Engineer: The target is A-kinase anchor protein 6-like, from Euteleostomi: METTENWTPPKAETDGLKLYLETHLSFKLNVDSHCALKEAVEEEGHQLLELIASHKAEGLRDMLRMIASQWKELQRQIKRQHSWILRALDTIKAEILATDVSVEGEDGTGSPK

The starting minibinder is: MRSIRERFDIIREGIKELLRPQFEYKYGPNPPAAEEFREVAEELDRAFDALMDGDDEPARRFLRRLRR

Analyst: The structures and effects discussed here are a model's predictions, likely but not verified by measurement.

Engineer: What happens with L51H, in the binder's second helix?

Analyst: The modelled interface deteriorates sharply, and the starting design remains the parent. The leucine rests against target G59, whereas the histidine candidate has no reliable placement on the target. Glycine leaves the helix surface exposed, and a nonpolar leucine probably covers it better than a polar ring.

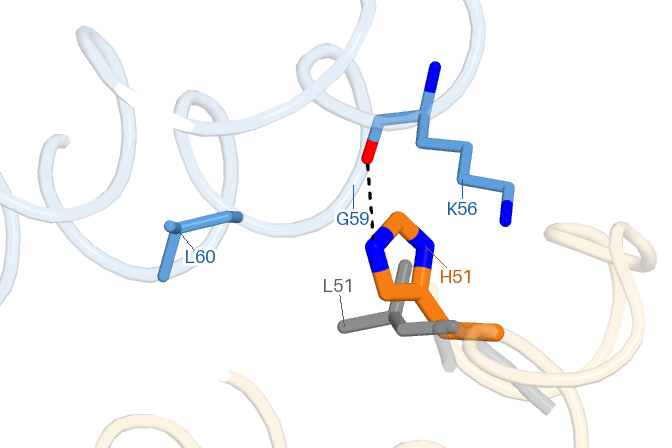
L51H near target K56, G59 and L60, with the old side chain gray, the new one orange and target residues blue. Each close-up shows one of several predicted models, with close polar atoms joined by dashes; the text follows the consensus of the predictions, so the two can differ.

Engineer: How about L18Q, L51F and R60L together?

Analyst: Computed binding goes down steeply, leaving no trustworthy pose. In the parent, first-helix L18 nestles among target L37, K38, V41, I67 and W71, while third-helix R60 pairs with target D62. Putting glutamine in that largely hydrophobic patch is a plausible cause, but the lost charge pair and the bulkier ring at binder position 51 could also matter.

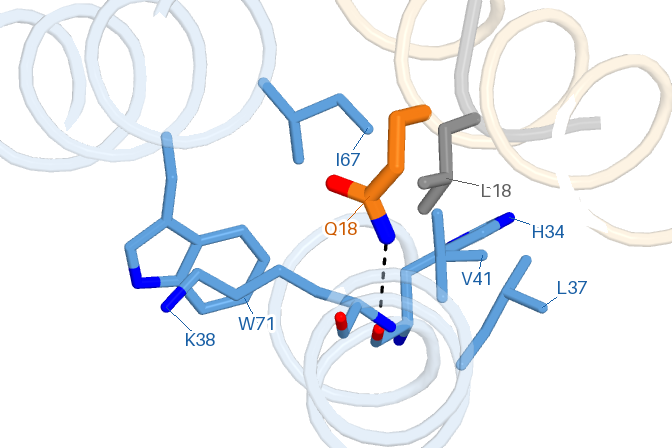
L18Q among target H34, L37, K38, V41, I67 and W71.

Engineer: And I15D with Y25N, both in the first helix?

Analyst: These are expected to hurt badly, and the model cannot settle on a complex. Binder I15 touches target I67, and Y25 lies against target F27 and Q77 while hydrogen bonding to Q81. Aspartate brings charge to a greasy surface and asparagine lacks tyrosine's reach, so either could be responsible.

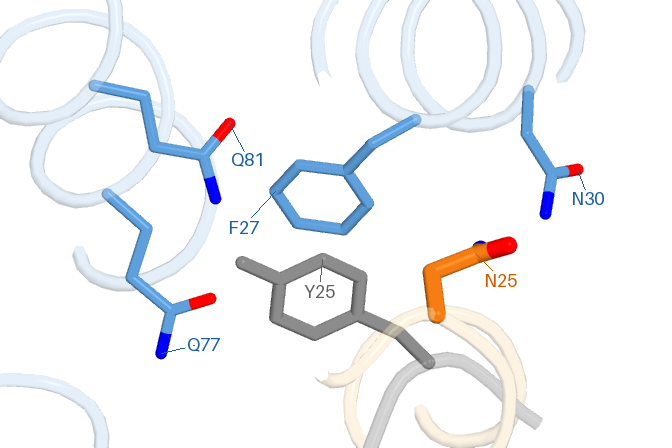
Y25N beside target F27, N30, Q77 and Q81.

Engineer: What do I4M and E17K do in that helix?

Analyst: Computed binding holds about level, so the parent stays. Methionine extends the contact with target L48 to L51 and I52, and lysine leans on target L37, which the glutamate only grazed. A few other contacts appear, while binder L66 leaves target M66. More contact does not necessarily make a better design.

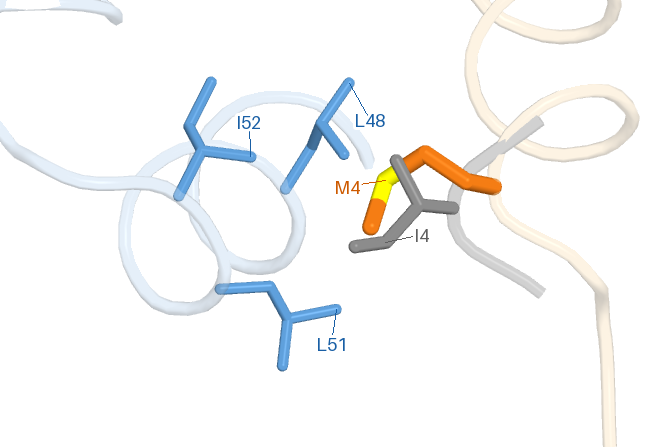
I4M next to target L48, L51 and I52.

Engineer: Suppose the swaps are R2K, in the opening loop, and D56Q, in the third helix.

Analyst: The modelled interface improves greatly, and this candidate becomes the parent. Lysine keeps arginine's salt bridge to target E44. The aspartate only brushed target E58 and G59, but glutamine hydrogen bonds to the backbone of target K56 and G59. Binder I10 also meets target E44. A longer, neutral hydrogen-bond donor may suit this spot near a glutamate, though the two swaps are not separated here.

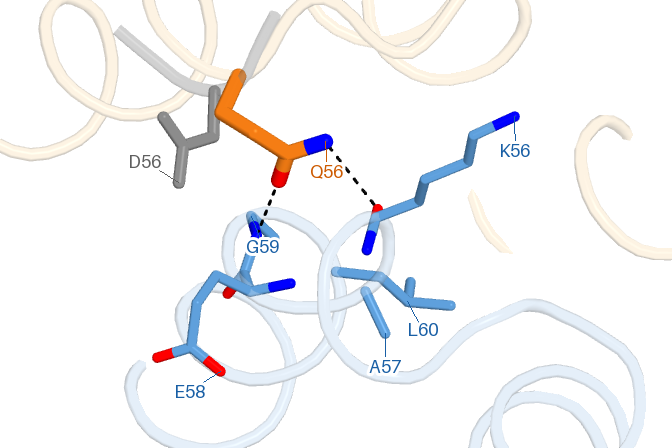
D56Q alongside target residues K56 through L60.

Engineer: What about L44M, in the second helix?

Analyst: It is expected to hurt, so leucine stays. The leucine presses against target M63, which methionine scarcely reaches, and a new contact between binder I4 and target I52 does not compensate. Both side chains are hydrophobic, so the branched shape seems to matter.

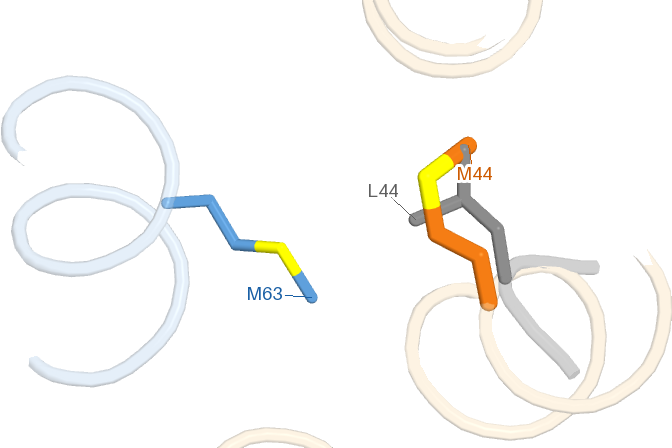
L44M opposite target M63.

Engineer: How does F8Y with R67N fare?

Analyst: The modelled interface is about as good as before, and neither swap is kept. First-helix position 8 touches target L48 with either ring, so there appears to be room for the hydroxyl. Position 67, in the binder's third helix, makes no lasting target contact with either residue.

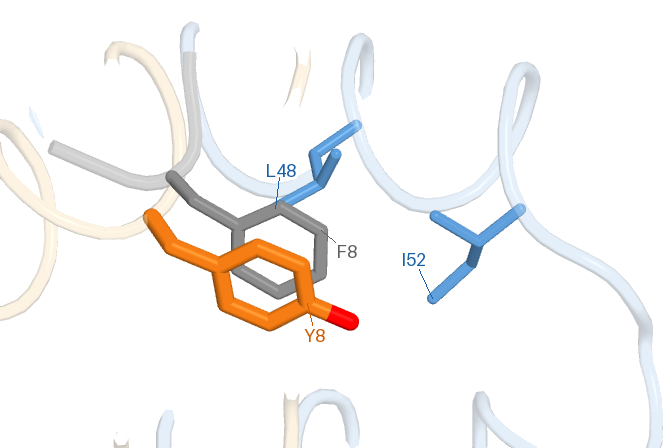
F8Y near target L48 and I52.

Engineer: And F8L with P21G?

Analyst: Computed binding goes down a long way. Leucine still reaches target L48, but glycine gives up the proline's contact with target H34. Binder I4, L18 and F48 also lose their contacts with target L51, V41 and L60, respectively. A flexible glycine might loosen the first helix, although the smaller side chain at position 8 may share the blame.

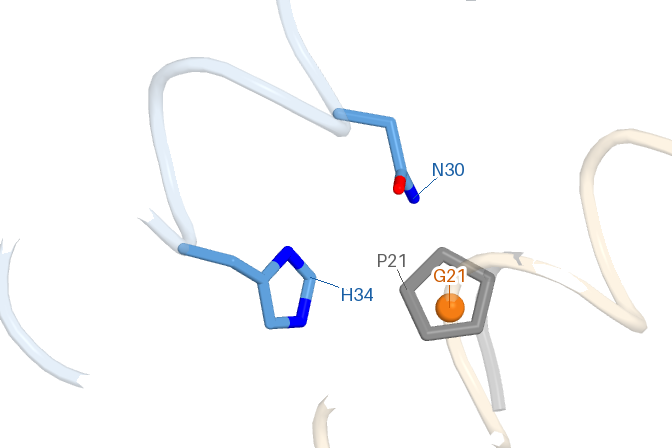
P21G beside target N30 and H34.

Engineer: What if L51H is paired with L66M on the current parent?

Analyst: The pair is expected to hurt severely. This time the histidine sits on target G59 and hydrogen bonds to the backbone of target K56, and the new third-helix methionine keeps the contact with target M66. However, binder F48 loses target L60, and several first-helix contacts shift. Since L51H also fares badly alone, it is the likelier cause, despite its hydrogen bond.

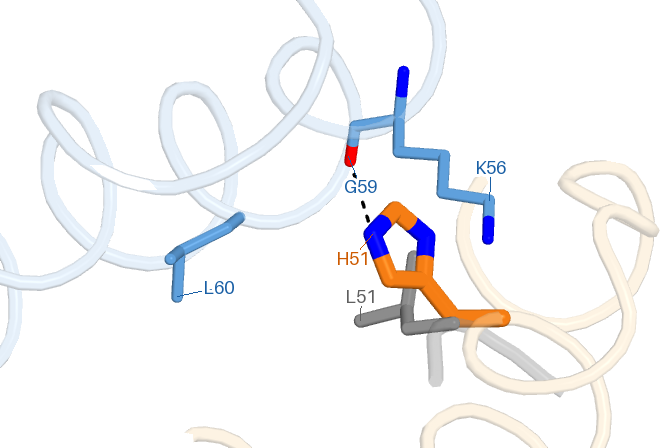
L51H against target K56, G59 and L60.

Engineer: What comes of I10F, G14E and L51P?

Analyst: The modelled interface deteriorates drastically, with no dependable arrangement of the two chains. In the parent, binder I10 touches target E44, G14 just skims target L37 and V41, and L51 covers target G59. Glutamate would bring charge near those nonpolar residues and proline could distort the second helix, but no single swap can be blamed.

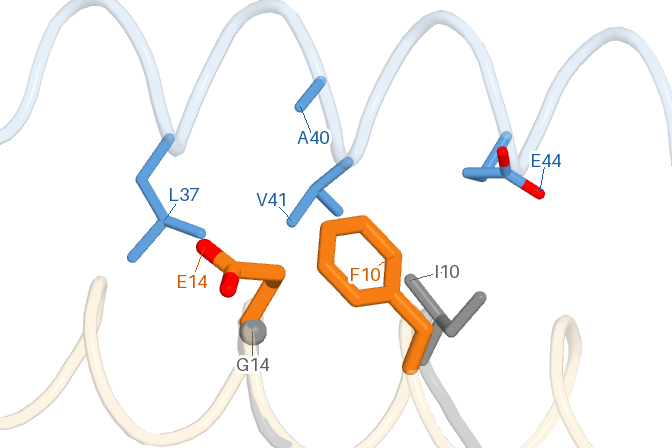
I10F and G14E, overlaid on the parent's pose, near target L37, A40, V41 and E44.

Engineer: How about I15M, P21V and V40I?

Analyst: Computed binding goes up, and all three swaps pass into the new parent. Where isoleucine touched only target I67, methionine also reaches M63 and L64. Valine keeps the contact with target H34 and adds W71. Binder E17 now hydrogen bonds to target H34, and Y25 gains target L74. Position 40, in the second helix, has no steady target contact either way. Fuller hydrophobic packing and a first helix free of that proline are plausible reasons, though the credit cannot be divided.

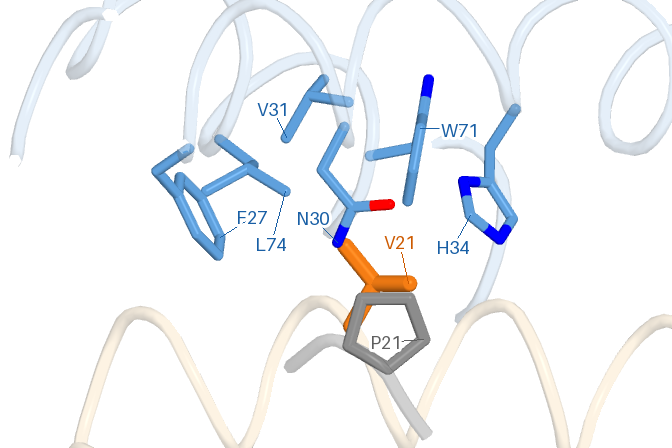
P21V near target F27, N30, V31, H34, W71 and L74.

Engineer: Does G14M alone change anything?

Analyst: Computed binding hardly moves, and glycine stays. Methionine spreads over target L37, A40, V41 and E44, far more surface than glycine reaches. Meanwhile binder I11 loses target G45, and Q56 no longer rests on target K56, so the gains and losses may cancel.

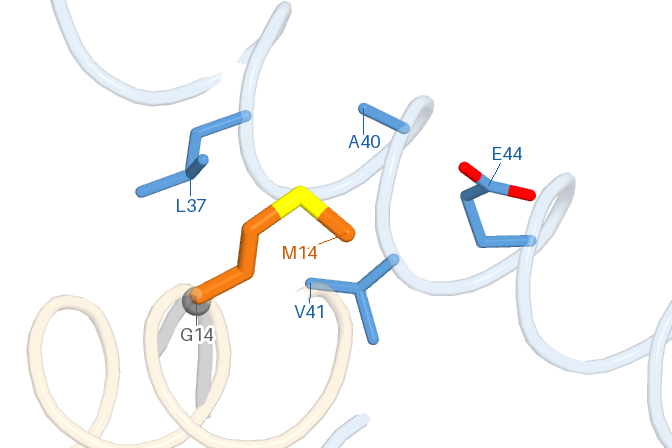
G14M facing target L37, A40, V41 and E44.

Engineer: What about R7H, in the first helix?

Analyst: It is expected to make little difference and is not adopted. Arginine forms a salt bridge with target E44 and a hydrogen bond with Q47. Histidine instead hydrogen bonds to E44 and leans on Q47, and both residues touch target L48 and L51. This particular salt bridge appears replaceable.

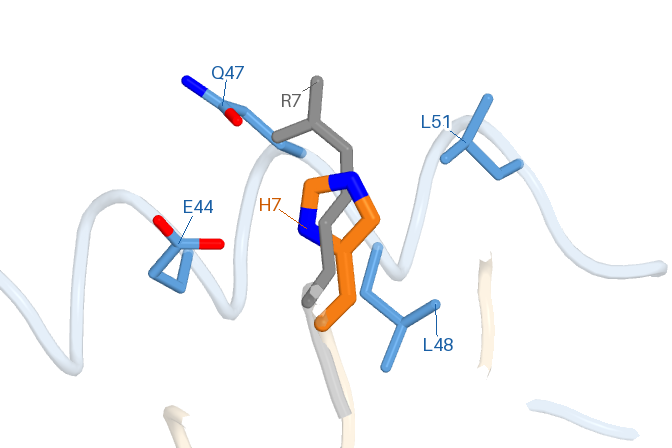
R7H by target E44, Q47, L48 and L51.

Engineer: And F8Y combined with L19G?

Analyst: The modelled interface comes out roughly even, leaving the parent in place. Tyrosine again holds the contact with target L48. Glycine drops the first-helix leucine's contact with target I67, and binder L51 slips off target L60. The contacts do not explain why these losses cost so little.

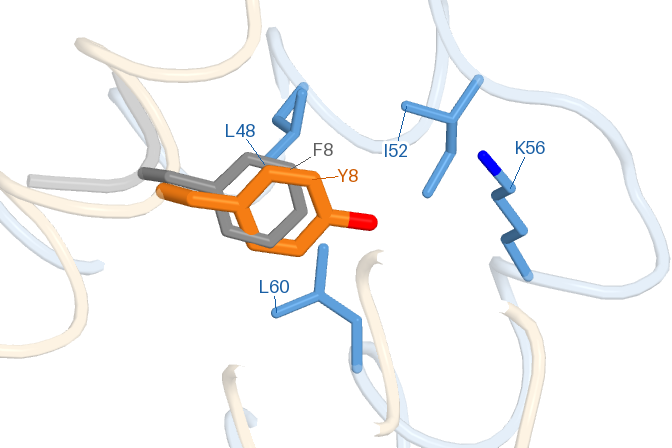
F8Y with target L48, I52, K56 and L60.

Engineer: What is the effect of K2R with R68Q?

Analyst: Computed binding is essentially unchanged, so neither is carried forward. Both basic residues at binder position 2 form the salt bridge with target E44, and the binder's last residue makes no persistent contact either way. That restoring arginine costs so little suggests D56Q supplied most of the earlier large gain.

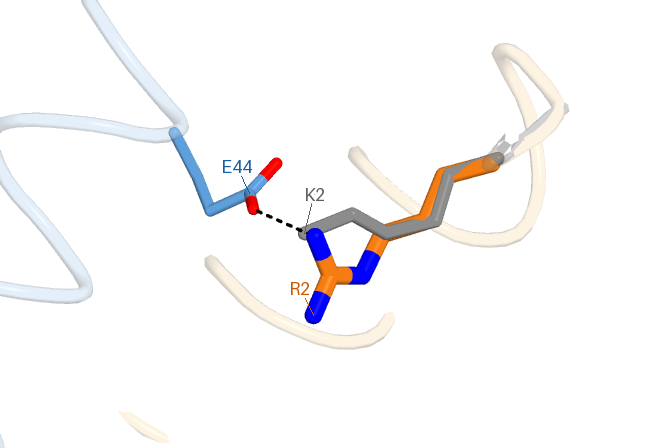
K2R beside target E44.

Engineer: How does Q22I, in the first helix, turn out?

Analyst: It is expected to help, and this candidate becomes the parent. Isoleucine touches target Q70 and W71, as glutamine did, and binder L19 gains target M66. With the same neighbours on either side of the swap, a nonpolar side chain probably just fits the tryptophan's surroundings better.

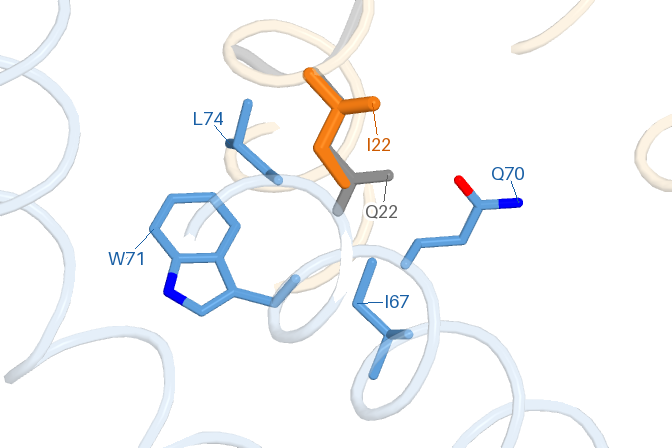
Q22I among target I67, Q70, W71 and L74.

Engineer: Which design is best overall?

Analyst: The one carrying R2K, I15M, P21V, Q22I, V40I and D56Q. Its predicted binding is far better than the starting design's, and its interface is modelled with confidence. Its sequence is: MKSIRERFDIIREGMKELLRVIFEYKYGPNPPAAEEFREIAEELDRAFDALMDGDQEPARRFLRRLRR

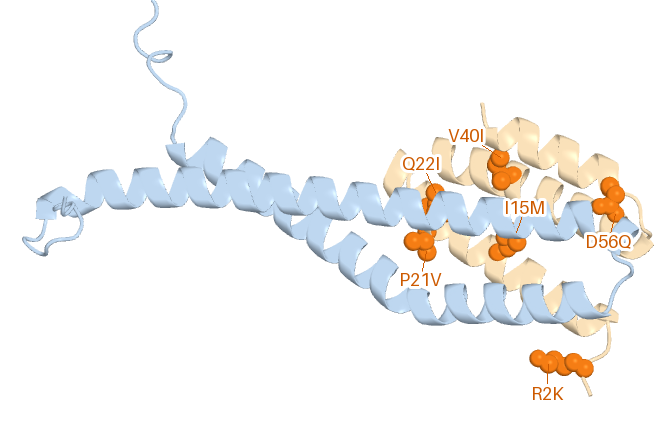
The final complex, with the target pale blue, the binder pale orange and the side chains that differ from the start as orange spheres.

Engineer: So what does this target want from a binder?

Analyst: The predictions favor a long hydrophobic stripe on the binder's first helix. I4, F8 and I11 cover target L48, and M15, L18, V21 and I22 cover the surface around target I67 and W71. Y25 adds a ring against target F27 and a hydrogen bond to Q81. From the other helices, binder L44, F48, L51, F62 and L63 enclose the stretch from target G59 to M63, with leucine preferred at 44 and 51.

At the edges, the predictions favor a neutral hydrogen-bond donor at binder position 56 for the target's backbone, and accept lysine or arginine at 2 and arginine or histidine at 7 opposite target E44. Extra bulk at binder position 14 brings no clear gain.

The swaps to avoid are L51H and L44M, each unfavorable alone. Polar replacements at binder positions 15 and 18, asparagine at 25, glutamate at 14, glycine at 21 and proline at 51 are also suspect, although they appear only in combination with other swaps.